# Refining an antibody Fv against a helix-turn-helix regulator

The target is a helix-turn-helix transcriptional regulator from a Clostridiales bacterium, or possibly one domain of it.

Target sequence: MEKPGDTKTVNYYEMGRRIRTRRREMGITQEELAGKAGISTSFIGHIERGEKIASVETLAALSESMDMDLNYMILGICRSDDIKRIKVEIQSILERYK

Starting Fv: VH: EVQLVESGGGLIQPGGSLRLSCVVSGFTVSSNLMSWIRQAPGKGLEWVSVISVVGKTFYADSVKGRFTISRDSSQNTLYLQMNSLRAEDTAVYYCARDKQGFDAWGQGTLVTVSS VL: DIQMTQSPSPLSASVGDRVTITCQASQDVSIWLNWYQQKPGKAPKLLIHDANRLQAGVPSRFSGSGSGTDFTFTISSLQPEDIATYYCQQDSDRVYTFGGGTKVEIK

Here is the predicted structure of the unmutated complex.
């Protein structure tokens, strides 16, 4: 029952696929990524399938573990008409740590 | 516009060595997971080896220690060095890109290992 | 090593029939299961990834389902151009394996 064009929603399946793709590009297992990111192997599995919502802290840990751009991980260039707004919000958070 | 073209197959005696090449166009070899898959005549598909974007390599048990996957980014080419060849290595060898499954394949090159 | 067992092999059916091929993994592979079509003398073609997701340009009569260890590939109405050998393949980790293949023939 979603409104047409609801661009406030992150596509968690597509985000999980981008995370899995990057992990496979690095040639590491779910267990190895879980160890690097400090979360359980089961949780990596759920994230990759888009079944669980990761916290900002978890996404930051995954980004660091895989040397993966957060904007790309969360939003994907070709998938969201709201990407400008979400980028501004993320950039506001990041500016707090300058 | 994606193309993969294998070459270097041929007839070789057991114990010999052969290097296969796969020249790629339409995408960058070093930016993708790349694999070799083989198929013995009249038989099914068997995955052989993969090289990751960061250069890590993995092999099927049947070829481990004898085969080496590598690439040359400047020539956009994937390689398979095959040493200590055996009769059971006789197959058509395909190179393939792995992007949500093996979504692009070459035409294959035949390797025959026979006395 | 994860073994993939396909059945039936071979399979004969008439044009218009619903064709079902099963694939069983020796270990849990989650949803990470792909299906390929191979015609004689040709390279395989990826039809389905992630158990049930059709590749672009693949006719809607092809479908996949399943997760874990048991997977099904279905052709809802067999066409003459569907004569081929079909393979399942798992990519749950960094060592991949194919099923033995199912040759589909028209009676």
């Amino acid at each position: 029952m979603e409104k047409p064009g609801d661009t406030k929603t992150v596509n968690y399946y597509e985000m999980g696929r981008r995370i899995r793709t990057r992990r496979r590009e690095m040639g590491i297992t779910q267990e190895e990524l879980a160890g690097k990111a400090g979360i359980s192997t089961s949780f990596i599995g759920h994230i990759e399938r888009g079944e669980k919502i990761a916290s900002v802290e978890t996404l930051a840990a995954l980004s660091e573990s895989m040397d993966m751009d957060l904007n790309y991980m969360i939003l994907g260039i070709c998938r969201s008409d709201d990407i400008k707004r979400i980028k501004v919000e993320i950039q506001s958070i990041l500016e707090r740590y300058k | 516009e994606v193309q993969l073209v294998e070459s270097g197959g041929g007839l070789i005696q057991p114990g010999g060595s052969l290097r296969l090449s796969c020249v790629v166009s339409g995408f960058t070899v070093s930016s993708n997971l790349m694999s070799w898959i083989r198929q013995a005549p009249g038989k099914g598909l068997e995955w052989v080896s993969v090289i990751s974007v960061v250069g890590k390599t993995f092999y099927a048990d049947s070829v481990k220690g004898r085969f080496t996957i590598s690439r040359d980014s400047s020539q956009n080419t994937l390689y398979l060095q095959m040493n200590s060849l055996r009769a059971e290595d006789t197959a058509v060898y395909y190179c393939a890109r792995d992007k949500q499954g093996f979504d692009a394949w070459g035409q294959g090159t035949l390797v025959t290992v026979s006395s | 090593d994860i073994q993939m067992t396909q059945s039936p092999s071979p399979l004969s059916a008439s044009v218009g029939d619903r064709v079902t091929i099963t694939c069983q993994a020796s270990q849990d592979v989650s949803i990470w299961l792909n299906w390929y079509q191979q015609k004689p003398g040709k390279a395989p073609k990826l039809l389905i990834h992630d158990a049930n997701r059709l590749q672009a340009g693949v006719p809607s009569r092809f479908s996949g389902s399943g997760s874990g260890t048991d997977f099904t590939f279905t052709i809802s109405s067999l066409q003459p151009e569907d004569i081929a050998t079909y393979y399942c393949q798992q990519d749950s980790d960094r060592v991949y394996t194919f099923g033995g293949g199912t040759k589909v023939e028209i009676k």

Numbering is sequential along each chain. Antibody residues carry the prefix VH or VL, and all others belong to the target.

The site includes four helical arginines, R17, R20, R24 and R49, together with Y13, E25, M26, E48 and a loop from G27 to T29. VL covers much of the arginine-rich surface, VH lies along E25 to G27, and both chains reach R24. Nothing here has been measured: all structures and effects on binding are computed predictions. Each round modifies the baseline, the best design so far.

## Round 1: VL D93G/R94F

With VL D93G/R94F, predicted affinity rises, and the pair enters the baseline. Both original CDR-L3 residues rest against T29, and VL R94 forms a salt bridge with E32. Now VL G93 makes a backbone hydrogen bond to R24, while VL F94 lies against R24, G27 and I28.

Nearby, VH K56 gains a hydrogen bond to the G27 backbone, and VL D91 exchanges its R24 salt bridge for a backbone hydrogen bond. Glycine's flexibility may let the loop settle while the ring covers the target, but this round cannot separate their contributions.

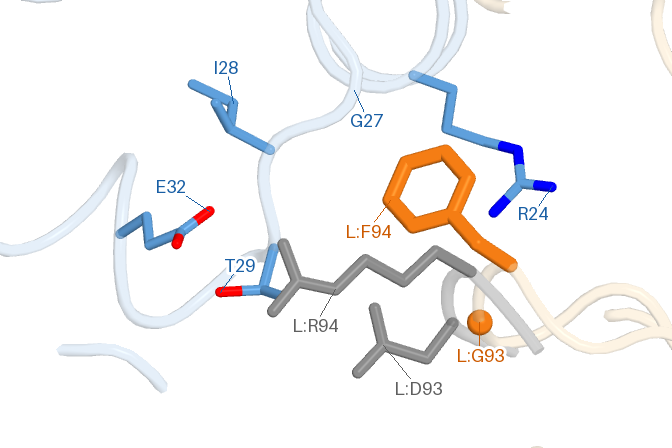
VL D93G/R94F near R24, G27, I28, T29 and E32, with old side chains gray, new ones orange and target residues blue. In every panel, a dashed line is a polar contact in that particular model; the text counts only contacts that most of the models share.

## Round 2: VL W32K

VL W32K ranks far lower. The CDR-L1 tryptophan spans R20, E48 and R49, whereas the lysine variant cannot be placed reliably. A broad aromatic ring suits arginine's flat guanidinium group, and lysine probably sacrifices that surface while adding repulsive charge.

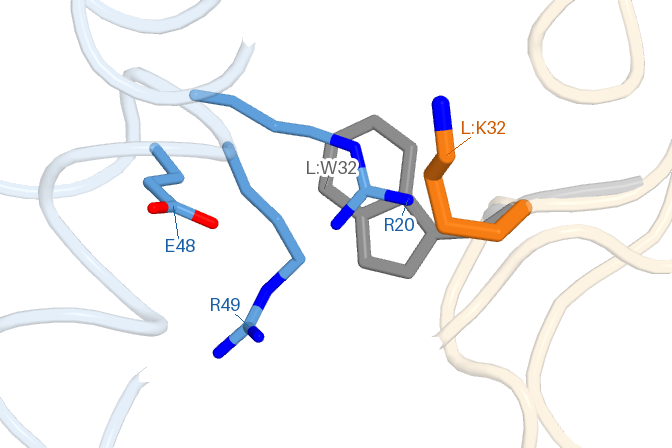
VL W32K, laid onto the baseline pose, with R20, E48 and R49.

## Round 3: VH L33Y

Predicted affinity falls sharply with VH L33Y. In CDR-H1, leucine sits against R24 and E25. No dependable pose emerges with tyrosine, so crowding by the larger ring is only a plausible explanation.

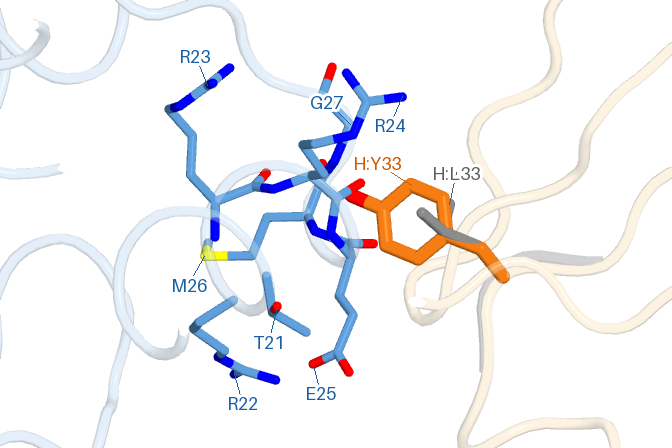
VH L33Y, overlaid on the baseline pose, beside target residues T21 to G27.

## Round 4: VH V53Y

VH V53Y is predicted to bind much worse. Like valine, tyrosine at this CDR-H2 position touches E25 and shares a backbone-to-backbone hydrogen bond with it. VH K56 even gains a salt bridge to E32, so the contacts do not explain the loss.

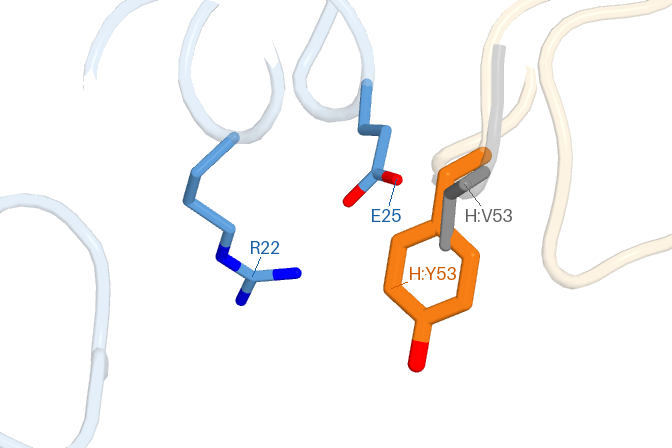
VH V53Y with R22 and E25.

## Round 5: VH S31V/F58G

The modelled interaction gets weaker with VH S31V/F58G. VH position 31 only grazes E25 with either side chain, while VH position 58 loses its faint contact with G27. Removing the ring might loosen CDR-H2, although either change could be responsible.

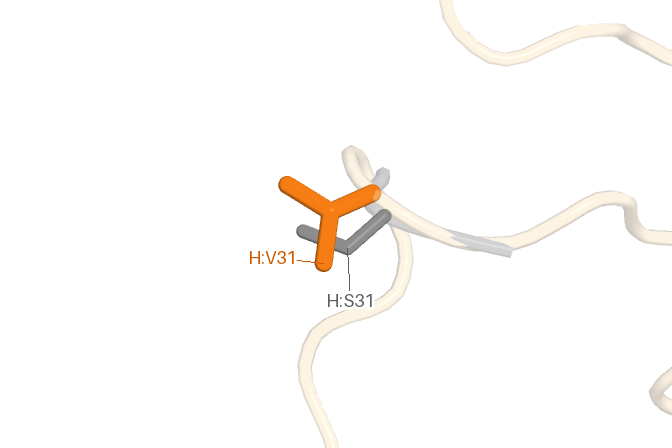
VH S31V, with no target residue near enough to draw.

## Round 6: VH F58L/VL D50L

VH F58L/VL D50L ranks far below the baseline. Neither leucine keeps a stable contact, so the light touch of VH F58 on G27 and the hydrogen bond from VL D50 to Y13 disappear. Gains elsewhere, including salt bridges from VH K56 to E32 and VH K99 to E25, do not compensate. Losing an acid beside a basic surface is a plausible cost, though it is not tested alone.

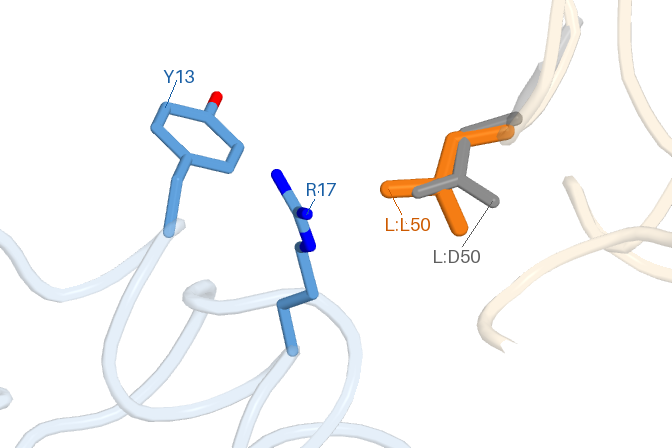
VL D50L beside Y13 and R17.

## Round 7: VH V54G

VH V54G leaves predicted affinity about level and is not kept. Valine's contact with M26 gives way to a hydrogen bond between the glycine and E25 backbones. The two effects may roughly cancel.

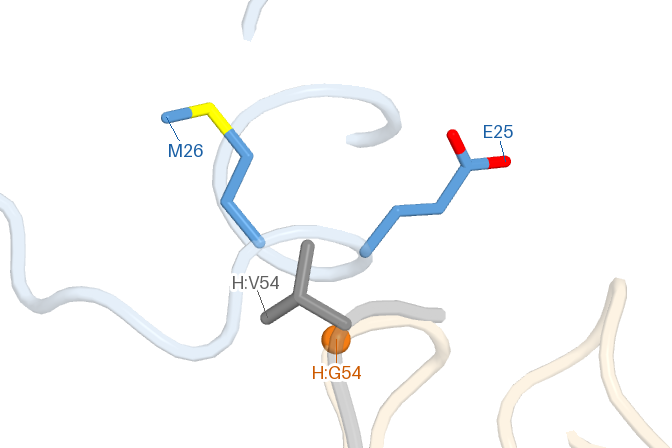
VH V54G with E25 and M26.

## Round 8: VH D98K

Predicted affinity falls with VH D98K. The CDR-H3 aspartate forms a salt bridge with R24, and lysine puts a positive charge there instead, making repulsion the likely cause. The neighbors adjust too: VL D91 moves its salt bridge from R20 to R24, and VL W32 loses contact with E48.

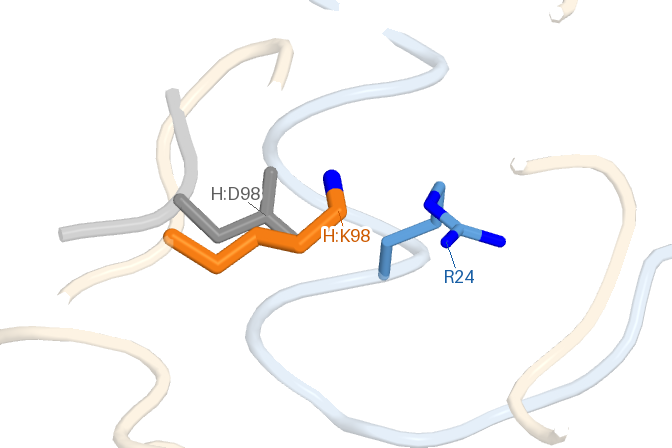
VH D98K next to R24.

## Round 9: VH V53N/VL S92W

With VH V53N/VL S92W, the modelled interaction gets much weaker. VH N53 still touches E25 but lacks valine's backbone hydrogen bond. VL W92 skims R20 and Q30, where serine skims R20 and R24. The whole pose also shifts, which makes the loss hard to assign to either change.

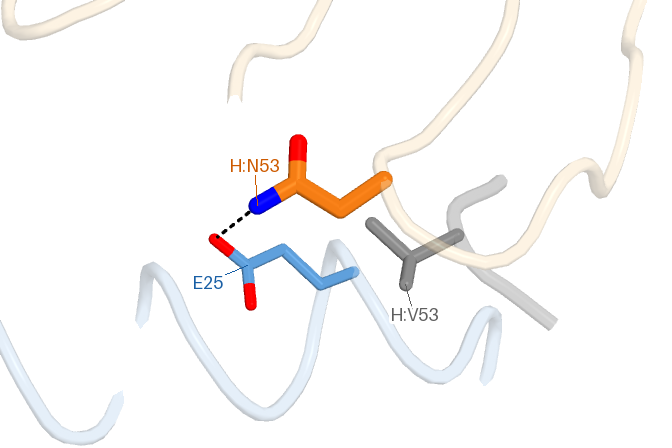
VH V53N beside E25.

## Round 10: VH L33Y/VL Y96T

VH L33Y/VL Y96T is predicted to bind far worse. In the baseline, VH L33 contacts R24 and E25, and VL Y96 hydrogen-bonds to R24. The variant has no trustworthy pose. Since VH L33Y alone has a similar effect, this says little about the threonine.

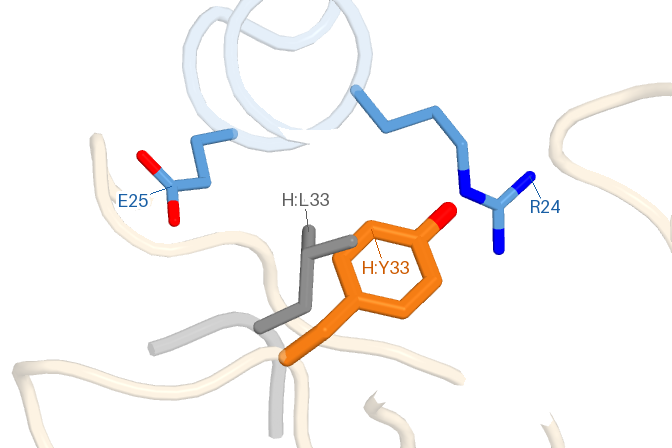
VH L33Y with R24 and E25.

## Round 11: VL F94I

VL F94I sends predicted affinity down steeply. Phenylalanine covers R24, G27 and I28, but isoleucine meets only T29. VH K56 loses its hydrogen bond to G27, and VL I31 its contact with R49. Hydrophobicity alone seems insufficient here, and the ring's reach and flat shape probably matter.

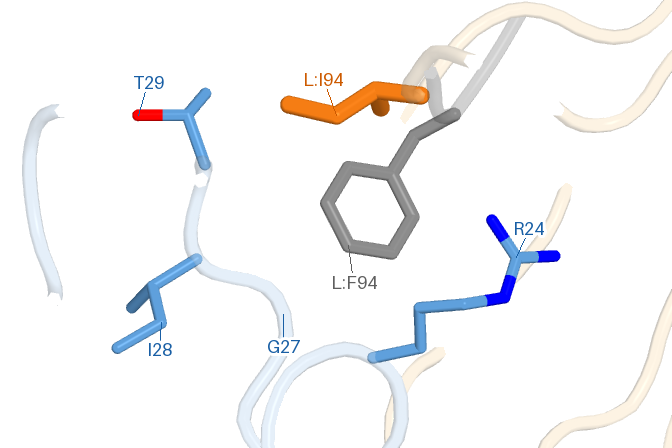
VL F94I among R24, G27, I28 and T29.

## Round 12: VH K56Q/VL I31Q

VH K56Q/VL I31Q ranks lower. The glutamines preserve contact with G27 and R49, respectively, but lysine's hydrogen bond to the G27 backbone goes, as does the salt bridge between VH D98 and R24. These polar losses may explain the result, with each change's share unknown.

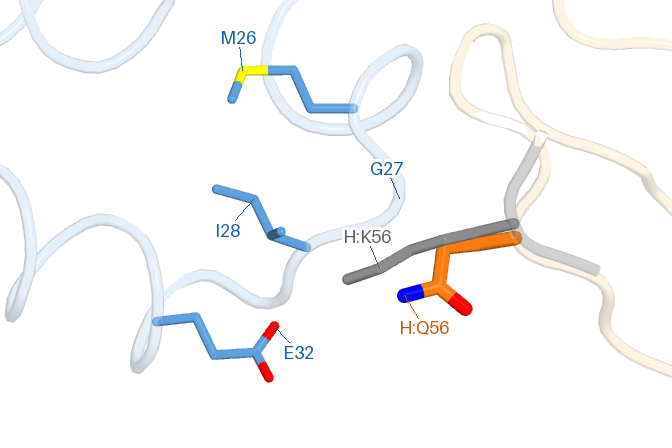
VH K56Q near M26, G27, I28 and E32.

## Round 13: VL G93L

The modelled interaction weakens with VL G93L. Glycine's backbone hydrogen bond to R24 is lost, and leucine finds no lasting contact, although VL S30 gains a hydrogen bond to R49. The loop may need glycine's small size or backbone freedom to approach R24.

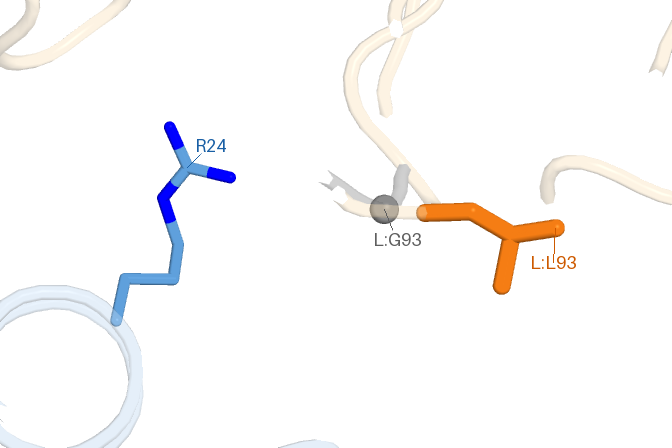
VL G93L beside R24.

## Round 14: VL S92Q

VL S92Q ranks higher and joins the baseline. Like serine, glutamine only brushes R20 and R24, and it adds a faint contact with Q30. Farther away, VH V54 gains a backbone-to-backbone hydrogen bond with E25, and VL S30 a hydrogen bond to R49. The benefit may therefore be indirect, through better seating of the Fv.

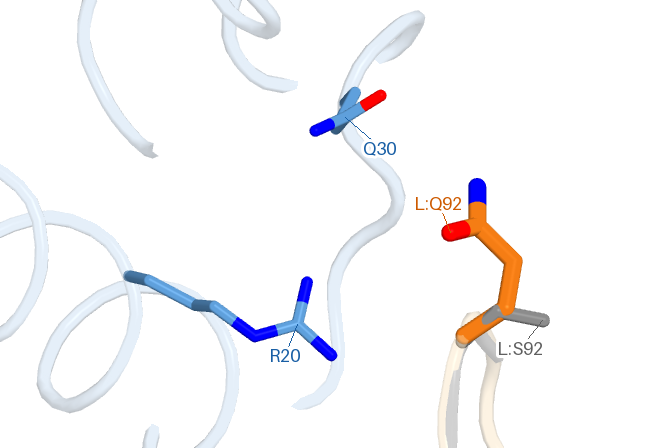
VL S92Q with R20 and Q30.

## Round 15: VH S31K/V54N

VH S31K/V54N is predicted to bind worse than the updated baseline. VH K31 loses serine's marginal contact with E25, while VH N54 retains both the E25 backbone bond and the M26 contact. Such small differences leave the decline unexplained.

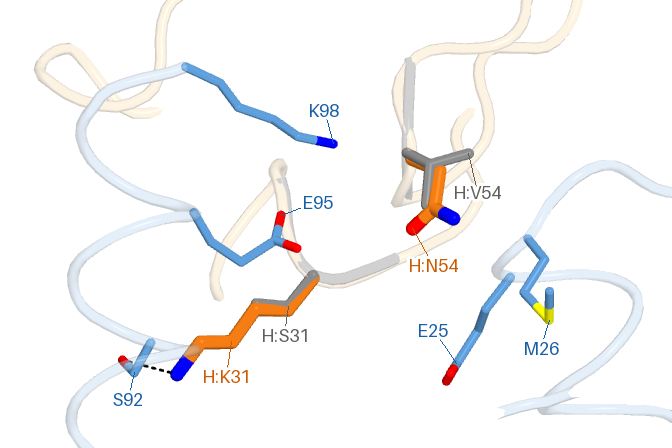
VH S31K/V54N, with the old binder laid onto the new pose, near target residues E25, M26, S92, E95 and K98.

## Round 16: VH S52N/VL G93E

With VH S52N/VL G93E, predicted affinity falls a long way. VH position 52 stays in loose contact with R24 to G27, but VL E93 loses the backbone bond to R24. Both hydrogen bonds gained in round 14 vanish, along with the salt bridge from VL D91 to R20, though VL Q92 gains a backbone bond to R20. This fits a preference for VL G93 without ruling out a cost from VH S52N.

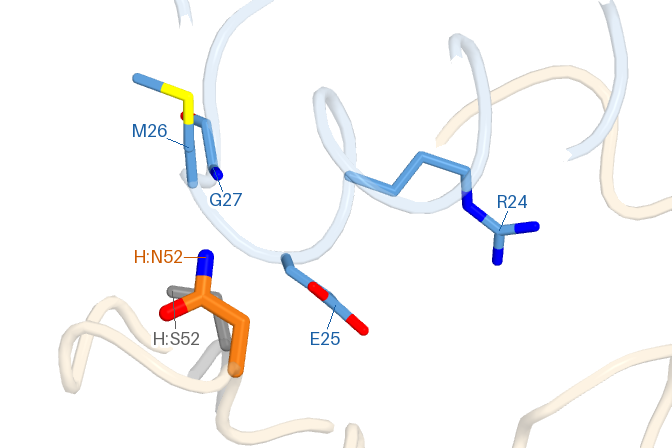
VH S52N alongside R24, E25, M26 and G27.

## Round 17: VL G93D/F94R

VL G93D/F94R, which restores the starting residues, ranks far lower. Both now touch T29, VL D93 forms a salt bridge with R23, and VL R94 bonds to E32 and the G27 backbone. However, VL positions 91 and 93 lose their backbone bonds to R24, and the ring covering R24, G27 and I28 is gone. A close fit around R24 appears to be worth more than added salt bridges.

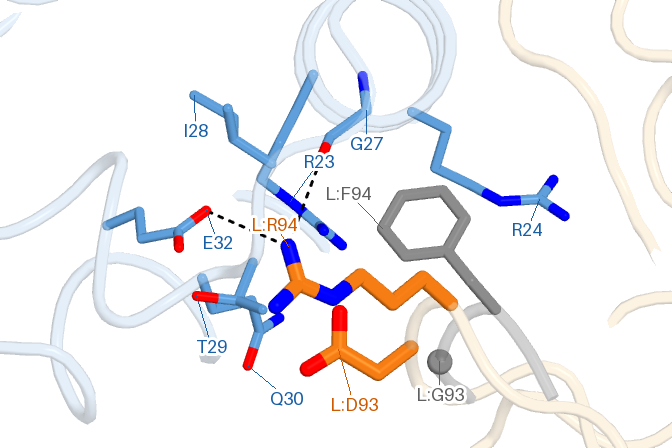
VL G93D/F94R with R23, R24, G27, I28, T29 and E32.

## Round 18: VH V53I

The modelled interaction is essentially unchanged by VH V53I, so valine stays. Isoleucine keeps both E25 contacts and also reaches M26. VH K56 and VH K99 gain salt bridges to E32 and E25, respectively, while VH V54 loses its backbone bond to E25, perhaps offsetting the gains.

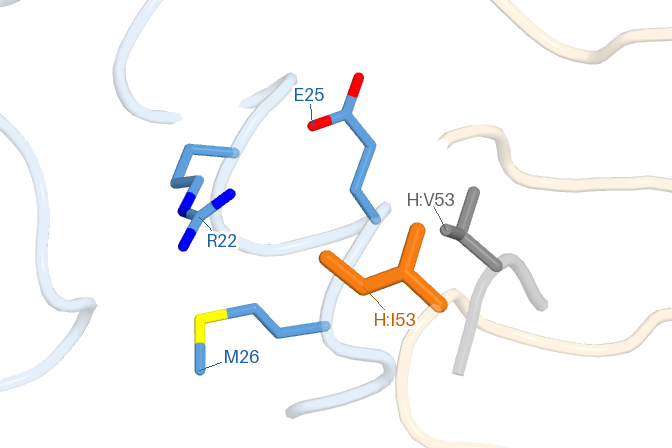
VH V53I near R22, E25 and M26.

## The resulting design

The best design carries VL S92Q/D93G/R94F with VH unchanged. It ranks far higher than the starting Fv, and its interface is predicted with moderate confidence.

Final Fv: VH: EVQLVESGGGLIQPGGSLRLSCVVSGFTVSSNLMSWIRQAPGKGLEWVSVISVVGKTFYADSVKGRFTISRDSSQNTLYLQMNSLRAEDTAVYYCARDKQGFDAWGQGTLVTVSS VL: DIQMTQSPSPLSASVGDRVTITCQASQDVSIWLNWYQQKPGKAPKLLIHDANRLQAGVPSRFSGSGSGTDFTFTISSLQPEDIATYYCQQDQGFVYTFGGGTKVEIK

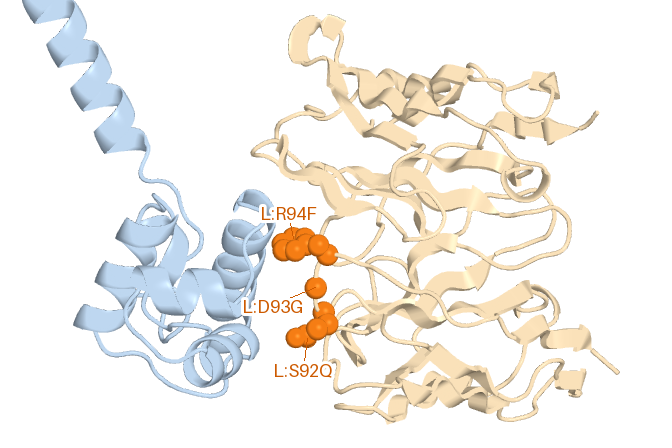
The final complex, with the target pale blue, the binder pale orange and side chains that differ from the start as orange spheres.

## What this target wants from a binder

The predictions favor a close fit of CDR-L3 around R24 and the adjoining loop: glycine at VL 93 for a backbone hydrogen bond, phenylalanine at VL 94 to cover R24, G27 and I28, and glutamine over serine at VL 92. Single changes support each preference.

Across the arginines, they favor aromatic and acidic partners, most clearly VL W32 and VH D98, although the latter's salt bridge is not among the final contacts. VL D50, VL D91 and VL Y96 supply polar bonds, but none is tested alone. Along E25 to G27, the preferred residues are modest aliphatic ones, leucine at VH 33 and valine or isoleucine at VH 53, with VH K56 bonding to the target backbone. VH 54 tolerates glycine.

The predictions argue against lysine at VL 32 or VH 98, tyrosine at VH 33 or VH 53, larger residues at VL 93, and giving up the ring at VL 94, even when new salt bridges appear in exchange.